The target is an aldolase/citrate lyase family protein from Micrococcales, possibly just one domain of it: MAFCPADRPERYGKAAERADVVILDLEDAVAQDAKHQARQWVGESALDPARTLVRVNAADSPHFAEDLAMVRTSGYTKVMLPKAEDPRVLAELEGLRVYALIETARG

The starting binder is a 113-residue nanobody: QVQLQESGGGLVQAGGSLRLSCAASGNRFLLRLMGWYRQAPGKEREFVAAINISGVTKYADSVKGRFTISRDNAKNTVYLQMNSLKPEDTAVYYCASGSFRYWGQGTQVTVSS

This is the structural model for those sequences.
């Protein structure tokens, strides 16, 4: 399992080659002013959806809605959600598989 | 599946320019994020430039300011304009989809000093 900063599209292919699962990270690994561009890179990447997770920003982030909109048009179906405490947020994630960091780290 | 065919390589003097083209076809999902990579003899393949479907770009530091990636979405073609070429730019240049899984055959660029 490998975390890949979403603002480094040049690393996506190598990460996917070297790990069984790749996490494209829009959250902690990406500066606030870089999140918009990083989102575009992720949405247009061509990694295997079965082996790729997208770590989105937390539901209380101003980036959350755009992250989800991108995921829904990208072909990816698996998201890692920080601070997944509110069941109302899980309803906004209908149709996506939601992962916690601890569970993916055991892969 | 995708097919990627590079063209435009050749021999050029240092300081000169070349324009590479990559004709692409196949599954359009795999052709949204595209890029150029290069490999010099005895070295690992290295990233040169990437472009998304909307025209947003990223460059390796070694080529920034000298190379420009662009695309024509109507023709499914990606370009690499290479200016102020240096002998260290000598390599086989590959067009690639953003997943690293699909590569063209490459085109040789040789920069003489």
């Amino acid at each position: 399992m490998a975390f890949c900063p979403a603002d480094r599209p040049e690393r996506y292919g190598k990460a996917a080659e070297r790990a069984d699962v790749v996490i494209l990270d829009l959250e902690d690994a990406v500066a606030q002013d870089a999140k918009h561009q990083a989102r575009q890179w992720v949405g247009e990447s061509a990694l295997d959806p079965a082996r790729t997770l997208v770590r989105v920003n937390a539901a209380d982030s101003p980036h959350f809605a755009e992250d989800l909109a991108m995921v829904r048009t990208s072909g990816y179906t698996k998201v890692m959600l920080p601070k997944a405490e509110d069941p109302r947020v899980l309803a906004e994630l209908e149709g996506l598989r939601v992962y916690a960091l601890i569970e993916t780290a055991r892969g | 599946q995708v097919q990627l065919q590079e063209s435009g390589g050749g021999l050029v003097q240092a300081g000169g320019s070349l324009r590479l083209s990559c004709a692409a076809s196949g599954n359009r999902f795999l052709l949204r994020l595209m890029g150029w990579y290069r490999q010099a003899p005895g070295k690992e393949r290295e990233f040169v430039a990437a472009i998304n479907i909307s025209g947003v770009t990223k460059y390796a530091d070694s080529v920034k300011g000298r190379f420009t990636i662009s695309r024509d979405n109507a023709k499914n073609t990606v370009y690499l304009q290479m200016n102020s070429l240096k002998p260290e730019d000598t390599a086989v240049y590959y067009c690639a989809s953003g997943s690293f899984r699909y590569w063209g055959q490459g085109t040789q660029v040789t920069v003489s000093s």

Numbering is sequential along each chain, so these are not standard antibody positions. On the target, the site spans a helical stretch around Pro9, Glu10 and Tyr12, a helix carrying Gln37, Gln40, Trp41 and Glu44, and the loop from Ser45 onward. The nanobody meets it mainly through CDR1 (Arg32, Leu33), CDR2 (Asn52, Ile53, Val56, Lys58) and CDR3 (Ser99).

Every structure and every effect on binding here is a computed prediction, with nothing measured. Each mutant is built on the best design so far, the parent, and compared with it. All swaps are in the nanobody.

Start with Phe29 to Arg, Val56 to Asn and Lys58 to Gln. Phe29, in CDR1, grazes the target's Ala46, and Val56 rests on its Gln37 and Trp41. Lys58 lies against the target's Pro9 and Trp41, hydrogen bonds to the Asp7 backbone and forms a salt bridge with Glu10, though it is also near the like-charged Arg8. The prediction is a loss of affinity. The mutant has no reliable docked structure to inspect. Losing both a salt bridge and a nonpolar contact is a plausible cause, but the three swaps can't be separated.

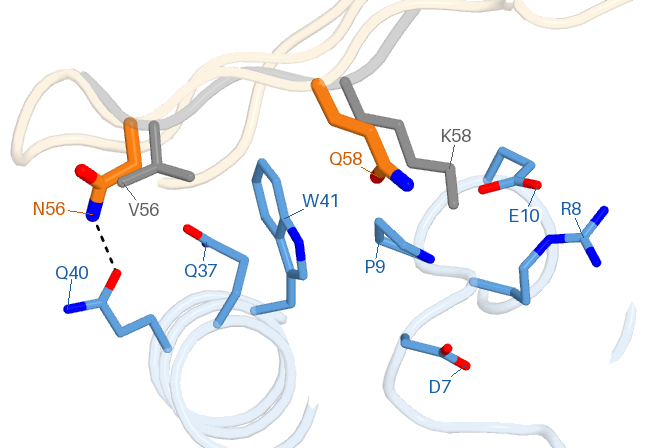
Lys58 to Gln and Val56 to Asn near the target's Glu10, Gln37 and Trp41, with old side chains in gray, new ones in orange and target residues in blue. Dashes in these pictures mark polar contacts in a single prediction; the discussion ignores those that don't recur across predictions.

Now take Arg32 to Asn alone. The arginine lies along the target's Glu44 and hydrogen bonds to the backbone of its Gly43. Predicted binding suffers, and the complex becomes uncertain. Asn is shorter and neutral, so it probably can't reach that backbone or complement the acidic Glu44.

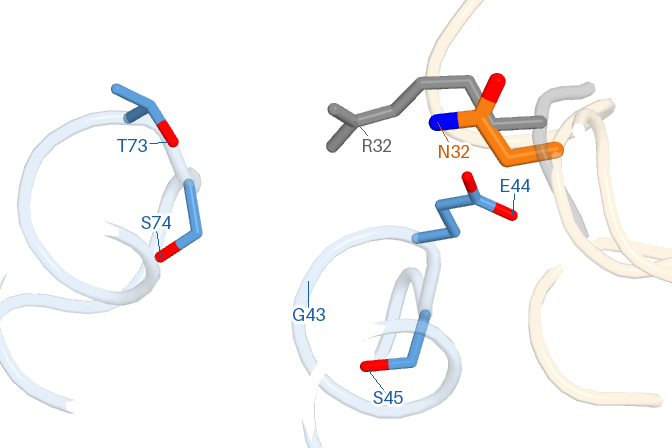
Arg32 to Asn, with the target's Gly43, Glu44 and Ser45.

The next mutant pairs Asn52 to Asp with Ser99 to Thr. Asn52 hydrogen bonds to the target's Gln40 and touches its Trp41 and Glu44, while Ser99 touches its Leu47. Against the target, this computes as a drop in affinity, with no dependable binding mode. Asp would put a negative charge beside the target's Glu44, although the branched Thr could contribute too.

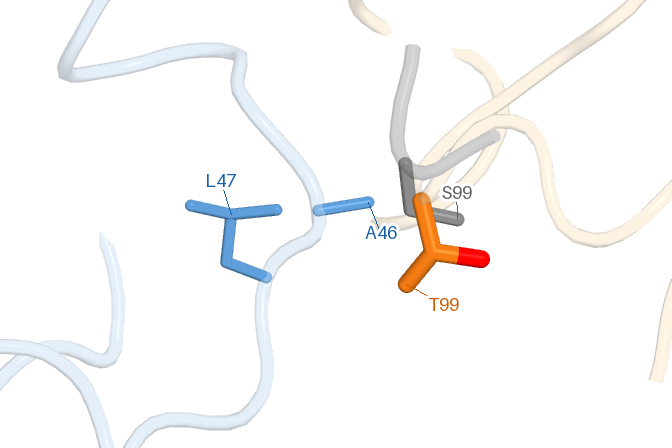
Ser99 to Thr, laid onto the parent's pose, by the target's Ala46 and Leu47.

Then comes Asn52 to Ser, changing only that residue beside the target's Gln40, Trp41 and Glu44. This is predicted to be a better binder, and it becomes the parent. Ser52 only brushes Trp41 and Glu44, and the Gln40 hydrogen bond is gone. The contacts don't explain the gain, but that bond is evidently dispensable.

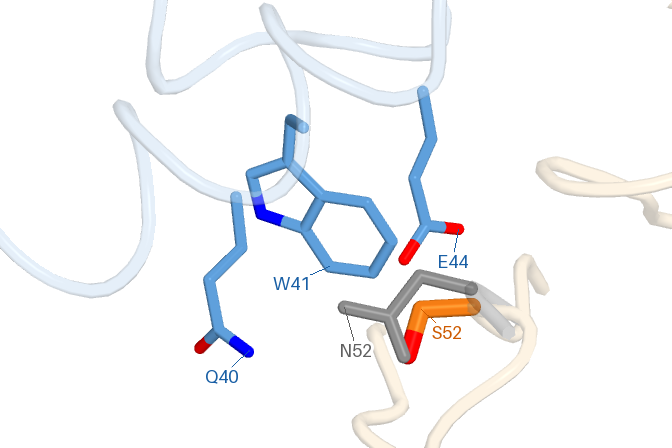
Asn52 to Ser, with the target's Gln40, Trp41 and Glu44.

On this parent, try Ala50 to Ser with Ser52 to Asp. Ala50, in CDR2, has no consistent target contact, and Ser52 has its light touch on the target's Trp41 and Glu44. With both in place, the target is predicted to be engaged far worse, and no trustworthy complex emerges. Repulsion between Asp52 and the target's Glu44 is again a suspect, though Asp is never tested alone.

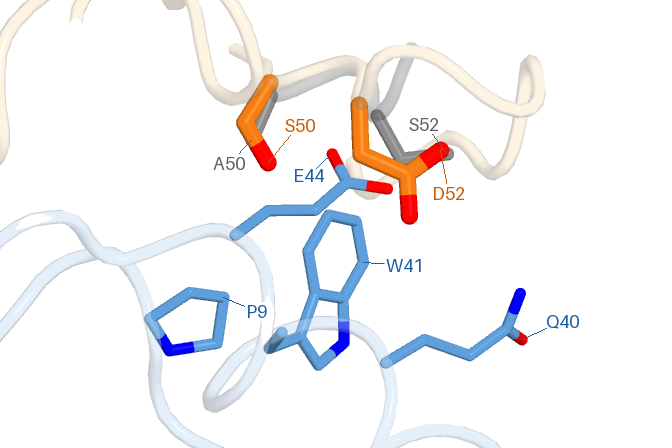
Ser52 to Asp and Ala50 to Ser, laid onto the parent's pose, near the target's Trp41 and Glu44.

Another mutant combines Arg32 to Asn with Lys58 to Asn. Arg32 holds the target's Gly43 backbone, and Lys58 its Asp7 backbone and Glu10. Predicted binding weakens sharply, leaving the docking unresolved. Two long cations next to target glutamates become short amides, which likely removes an anchor on each side of the site.

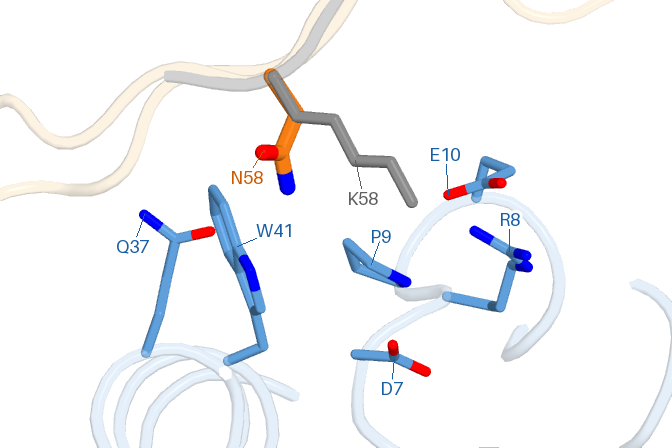
Lys58 to Asn, laid onto the parent's pose, with the target's Asp7, Pro9, Glu10 and Trp41.

Next are Phe29 to Trp and Ser52 to Thr. In the parent, Phe29 leans on the target's Ala46 and Ser52 skims its Trp41 and Glu44. Predicted affinity comes out about level, so the parent stays. Trp29 hydrogen bonds to the backbone of the target's Ala46 and Leu47 and spreads over Pro49 and Ser74 to Tyr76, while Thr52 hydrogen bonds to Glu44. Arg32 also gains backbone bonds, but Ser99 loses its bonds to the target's Ser45, so the gains and losses may cancel.

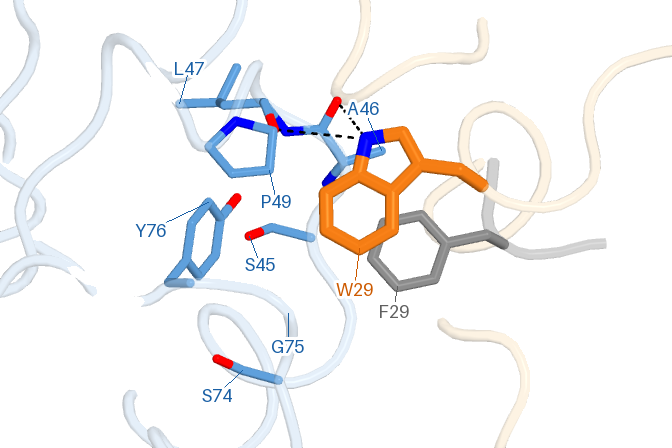
Phe29 to Trp, with the target's Ala46, Leu47, Pro49 and Ser74 to Tyr76.

Now consider Ser99 to Phe alone. In this parent, Ser99 touches the target's Tyr12 and Leu47 and hydrogen bonds to the backbone at Gly13 and Ser45. Modelled binding suffers badly, and the nanobody finds no convincing placement. With these neighbors around it, the ring may lack room, and the serine hydroxyl is lost as well.

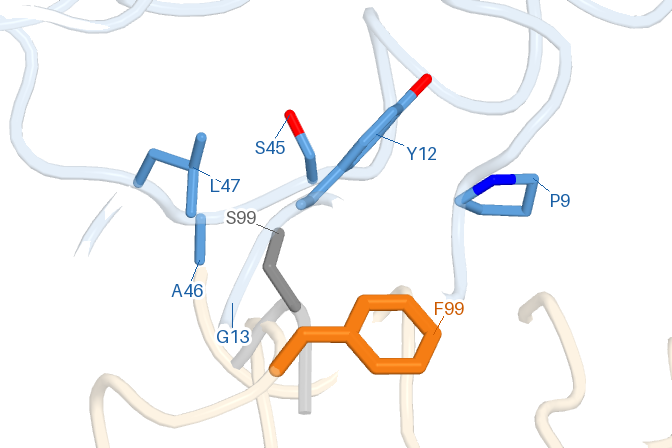
Ser99 to Phe, among the target's Tyr12, Gly13, Ser45 and Leu47.

The following mutant has Phe29 to Arg and Ser99 to Arg, replacing the ring on the target's Ala46 and the serine bonded to its Gly13 and Ser45. The computed result is a large loss of affinity, without a credible complex. A charge among the target's Tyr12 and Leu47 could be costly to bury, but Arg29 may share the blame.

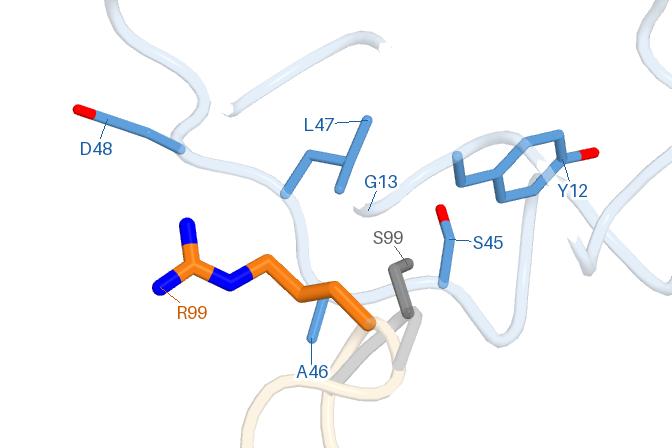
Ser99 to Arg, with the target's Tyr12, Ser45, Leu47 and Asp48.

Then there is Ser54 to Leu with Phe100 to Trp. Ser54, in CDR2, hardly reaches the target's Gln40 and Glu44, and Phe100, in CDR3, lies on its Pro9 and Glu10. This is likely a poorer binder, going by the prediction. Leu54 stays peripheral, while Trp100 keeps the old contacts and adds a hydrogen bond to the Pro9 backbone. However, Leu33 comes off the target's Tyr12 and Arg101 off its Leu47, so the added bulk may disturb nearby packing.

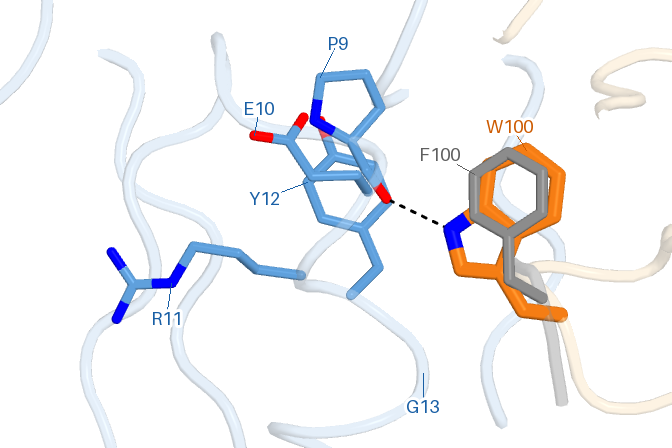
Phe100 to Trp, with the target's Pro9, Glu10 and Tyr12.

Try Phe29 to Thr, Ser52 to Lys and Ser99 to Leu together. The old residues touch the target at Ala46, at Trp41 and Glu44, and around Tyr12, Ser45 and Leu47, respectively. With these in place, predicted engagement is much poorer. All three loops change and the docking is unreliable, so no single cause can be identified.

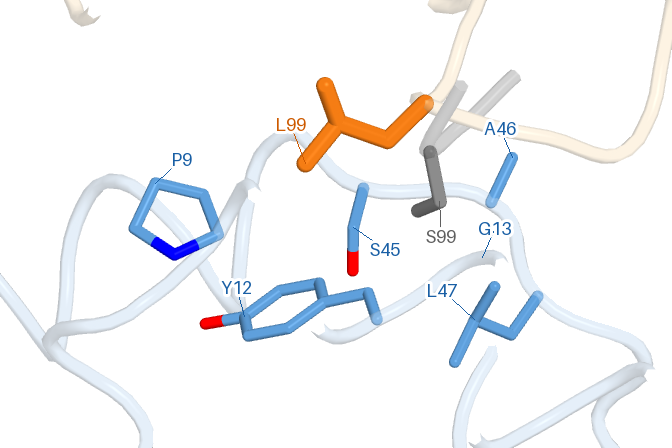
Ser99 to Leu, with the target's Tyr12, Ser45 and Leu47.

Another mutant carries Leu30 to Pro, Ser54 to Gly and Arg101 to His. Leu30 grazes the target's Ala46 and Ser54 its Gln40 and Glu44. Arg101, in CDR3, contacts the target's Gly13 and Leu47 and hydrogen bonds to the Ala46 backbone. Binding is expected to weaken greatly, and no clear binding mode survives. His may fall short of that backbone, and Pro and Gly could each alter a loop's shape.

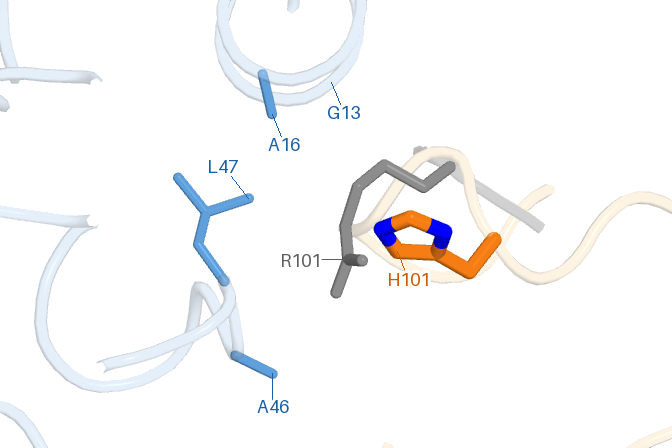
Arg101 to His, laid onto the parent's pose, with the target's Gly13, Ala46 and Leu47.

Next, Leu33 to Val goes in with Lys58 to Arg. Leu33 here touches the target's Tyr12 and Glu44, and Lys58 bridges to its Glu10 beside Pro9 and Trp41. The prediction is a gain in affinity, and both swaps carry forward. Val33 sits on the target's Trp41 and Glu44, away from Tyr12. Arg58 keeps the salt bridge and lies against Arg8, Pro9 and Trp41, a surface that may suit its flat guanidinium group. Arg32 gains backbone bonds to the target's Glu44 and Ser45, while Ser99 lets go of Ser45 and Leu47. Either swap could drive the gain.

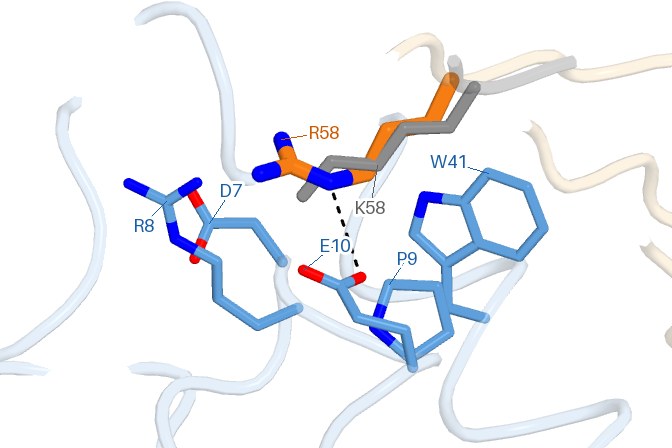
Lys58 to Arg, with the target's Arg8, Pro9, Glu10 and Trp41.

From there, take Ser52 to Pro, Val56 to Ser and Arg58 back to Lys. All three old residues touch the target's Trp41, with Val56 also on Gln37 and Gln40, and Arg58 paired with Glu10. Predicted binding suffers. Pro52 still touches Trp41, but Ser56 offers only a backbone hydrogen bond to Gln37, and Lys58 makes no salt bridge this time. Ser54 also loses a bond to the target's Glu44. Thinner cover over Trp41 and the missing ion pair are reasonable explanations.

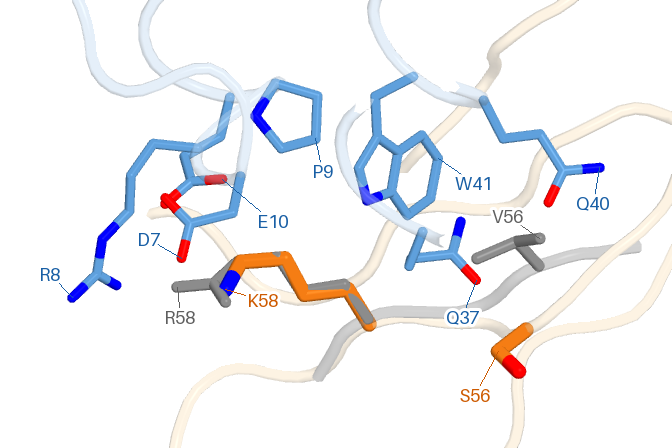
Arg58 to Lys and Val56 to Ser, with the target's Glu10, Gln37 and Trp41.

Now combine Ser52 to Leu with Ser99 to Phe. Ser52 touches the target's Trp41, and Ser99 hydrogen bonds to its backbone at Gly13 and Ala46. The pair computes as a gain in affinity and becomes the parent. Leu52 covers the target's Gln40, Trp41 and Glu44, and Phe99 nestles among Pro9, Tyr12, Trp41, Ser45 and Leu47. Phe29 shifts onto the target's Ser74 and Gly75.

This is the same Phe99 that fared so badly alone. Perhaps the smaller Val33 leaves room near the target's Tyr12, and the serine is cheaper to replace once its Ser45 bonds are gone. Leu52 and Arg58 also differ from that earlier mutant, so this remains an inference.

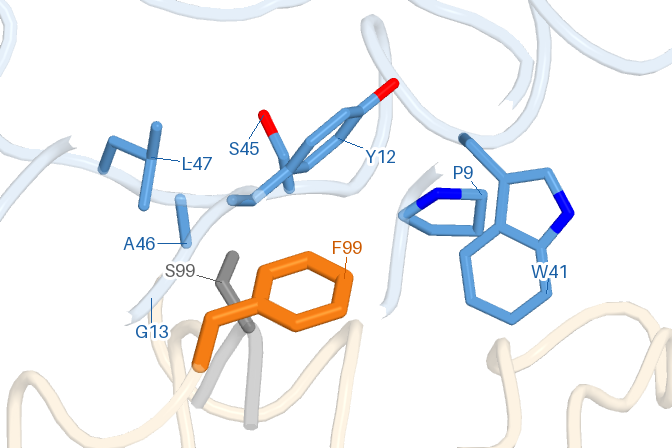
Ser99 to Phe, among the target's Pro9, Tyr12, Trp41, Ser45 and Leu47.

On that parent come Ile53 to Arg, Val56 to Ile and Phe100 to Gly. Ile53 hydrogen bonds through its backbone to the target's Glu44, Val56 rests on its Gln37 and Trp41, and Phe100 by now has no lasting contact. This is predicted to be a better binder, and all three are kept. Arg53 only skims Glu44, Ile56 touches the same residues as Val, and Gly100 makes no steady contact. Fuller packing or favorable charge might help, but the contacts don't settle it.

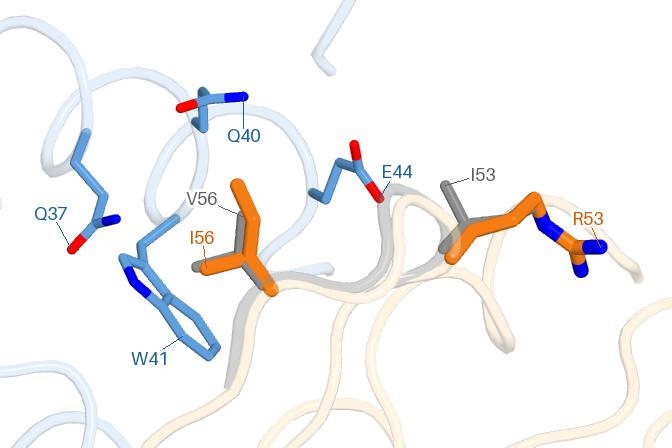
Val56 to Ile and Ile53 to Arg, with the target's Gln37, Gln40, Trp41 and Glu44.

That mutant is the best overall, with a confidently modelled interface and far better predicted binding than the start. It carries Val33, Leu52, Arg53, Ile56, Arg58, Phe99 and Gly100: QVQLQESGGGLVQAGGSLRLSCAASGNRFLLRVMGWYRQAPGKEREFVAAILRSGITRYADSVKGRFTISRDNAKNTVYLQMNSLKPEDTAVYYCASGFGRYWGQGTQVTVSS

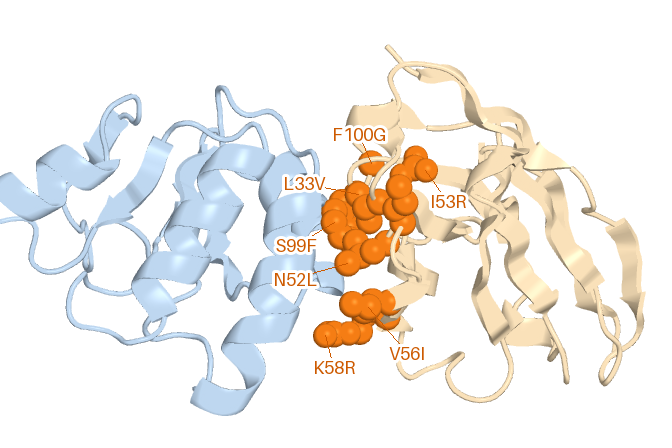
The whole final complex, with the target in pale blue, the nanobody in pale orange and side chains that differ from the start as orange spheres.

For this target, the predictions favor a nonpolar core around its Trp41, supplied by the nanobody's Ala50, Leu52, Ile56 and Phe99. Phe99 also reaches the target's Tyr12 and Leu47, but is favored only in the company of Val33, Leu52 and Arg58. Around that core they favor long, positive side chains: Arg58 for the target's Glu10 and Asp7 backbone, Arg32 for its Gly43 backbone and Glu44, and Arg101 for its Ala46 and Leu47 backbone. At the edges, Phe29 covers the target's Ser74 and Gly75, framework Phe47 touches its Glu10, and the nanobody's own Glu44 pairs with the target's Lys14 and Arg18.

The predictions argue against Asn at 32 and, from combined swaps only, against Asp at 52, small polar residues at 56, neutral amides at 58 and Arg at 29. They also give no reason to chase extra hydrogen bonds for their own sake, or to add bulk at 99 without considering its neighbors.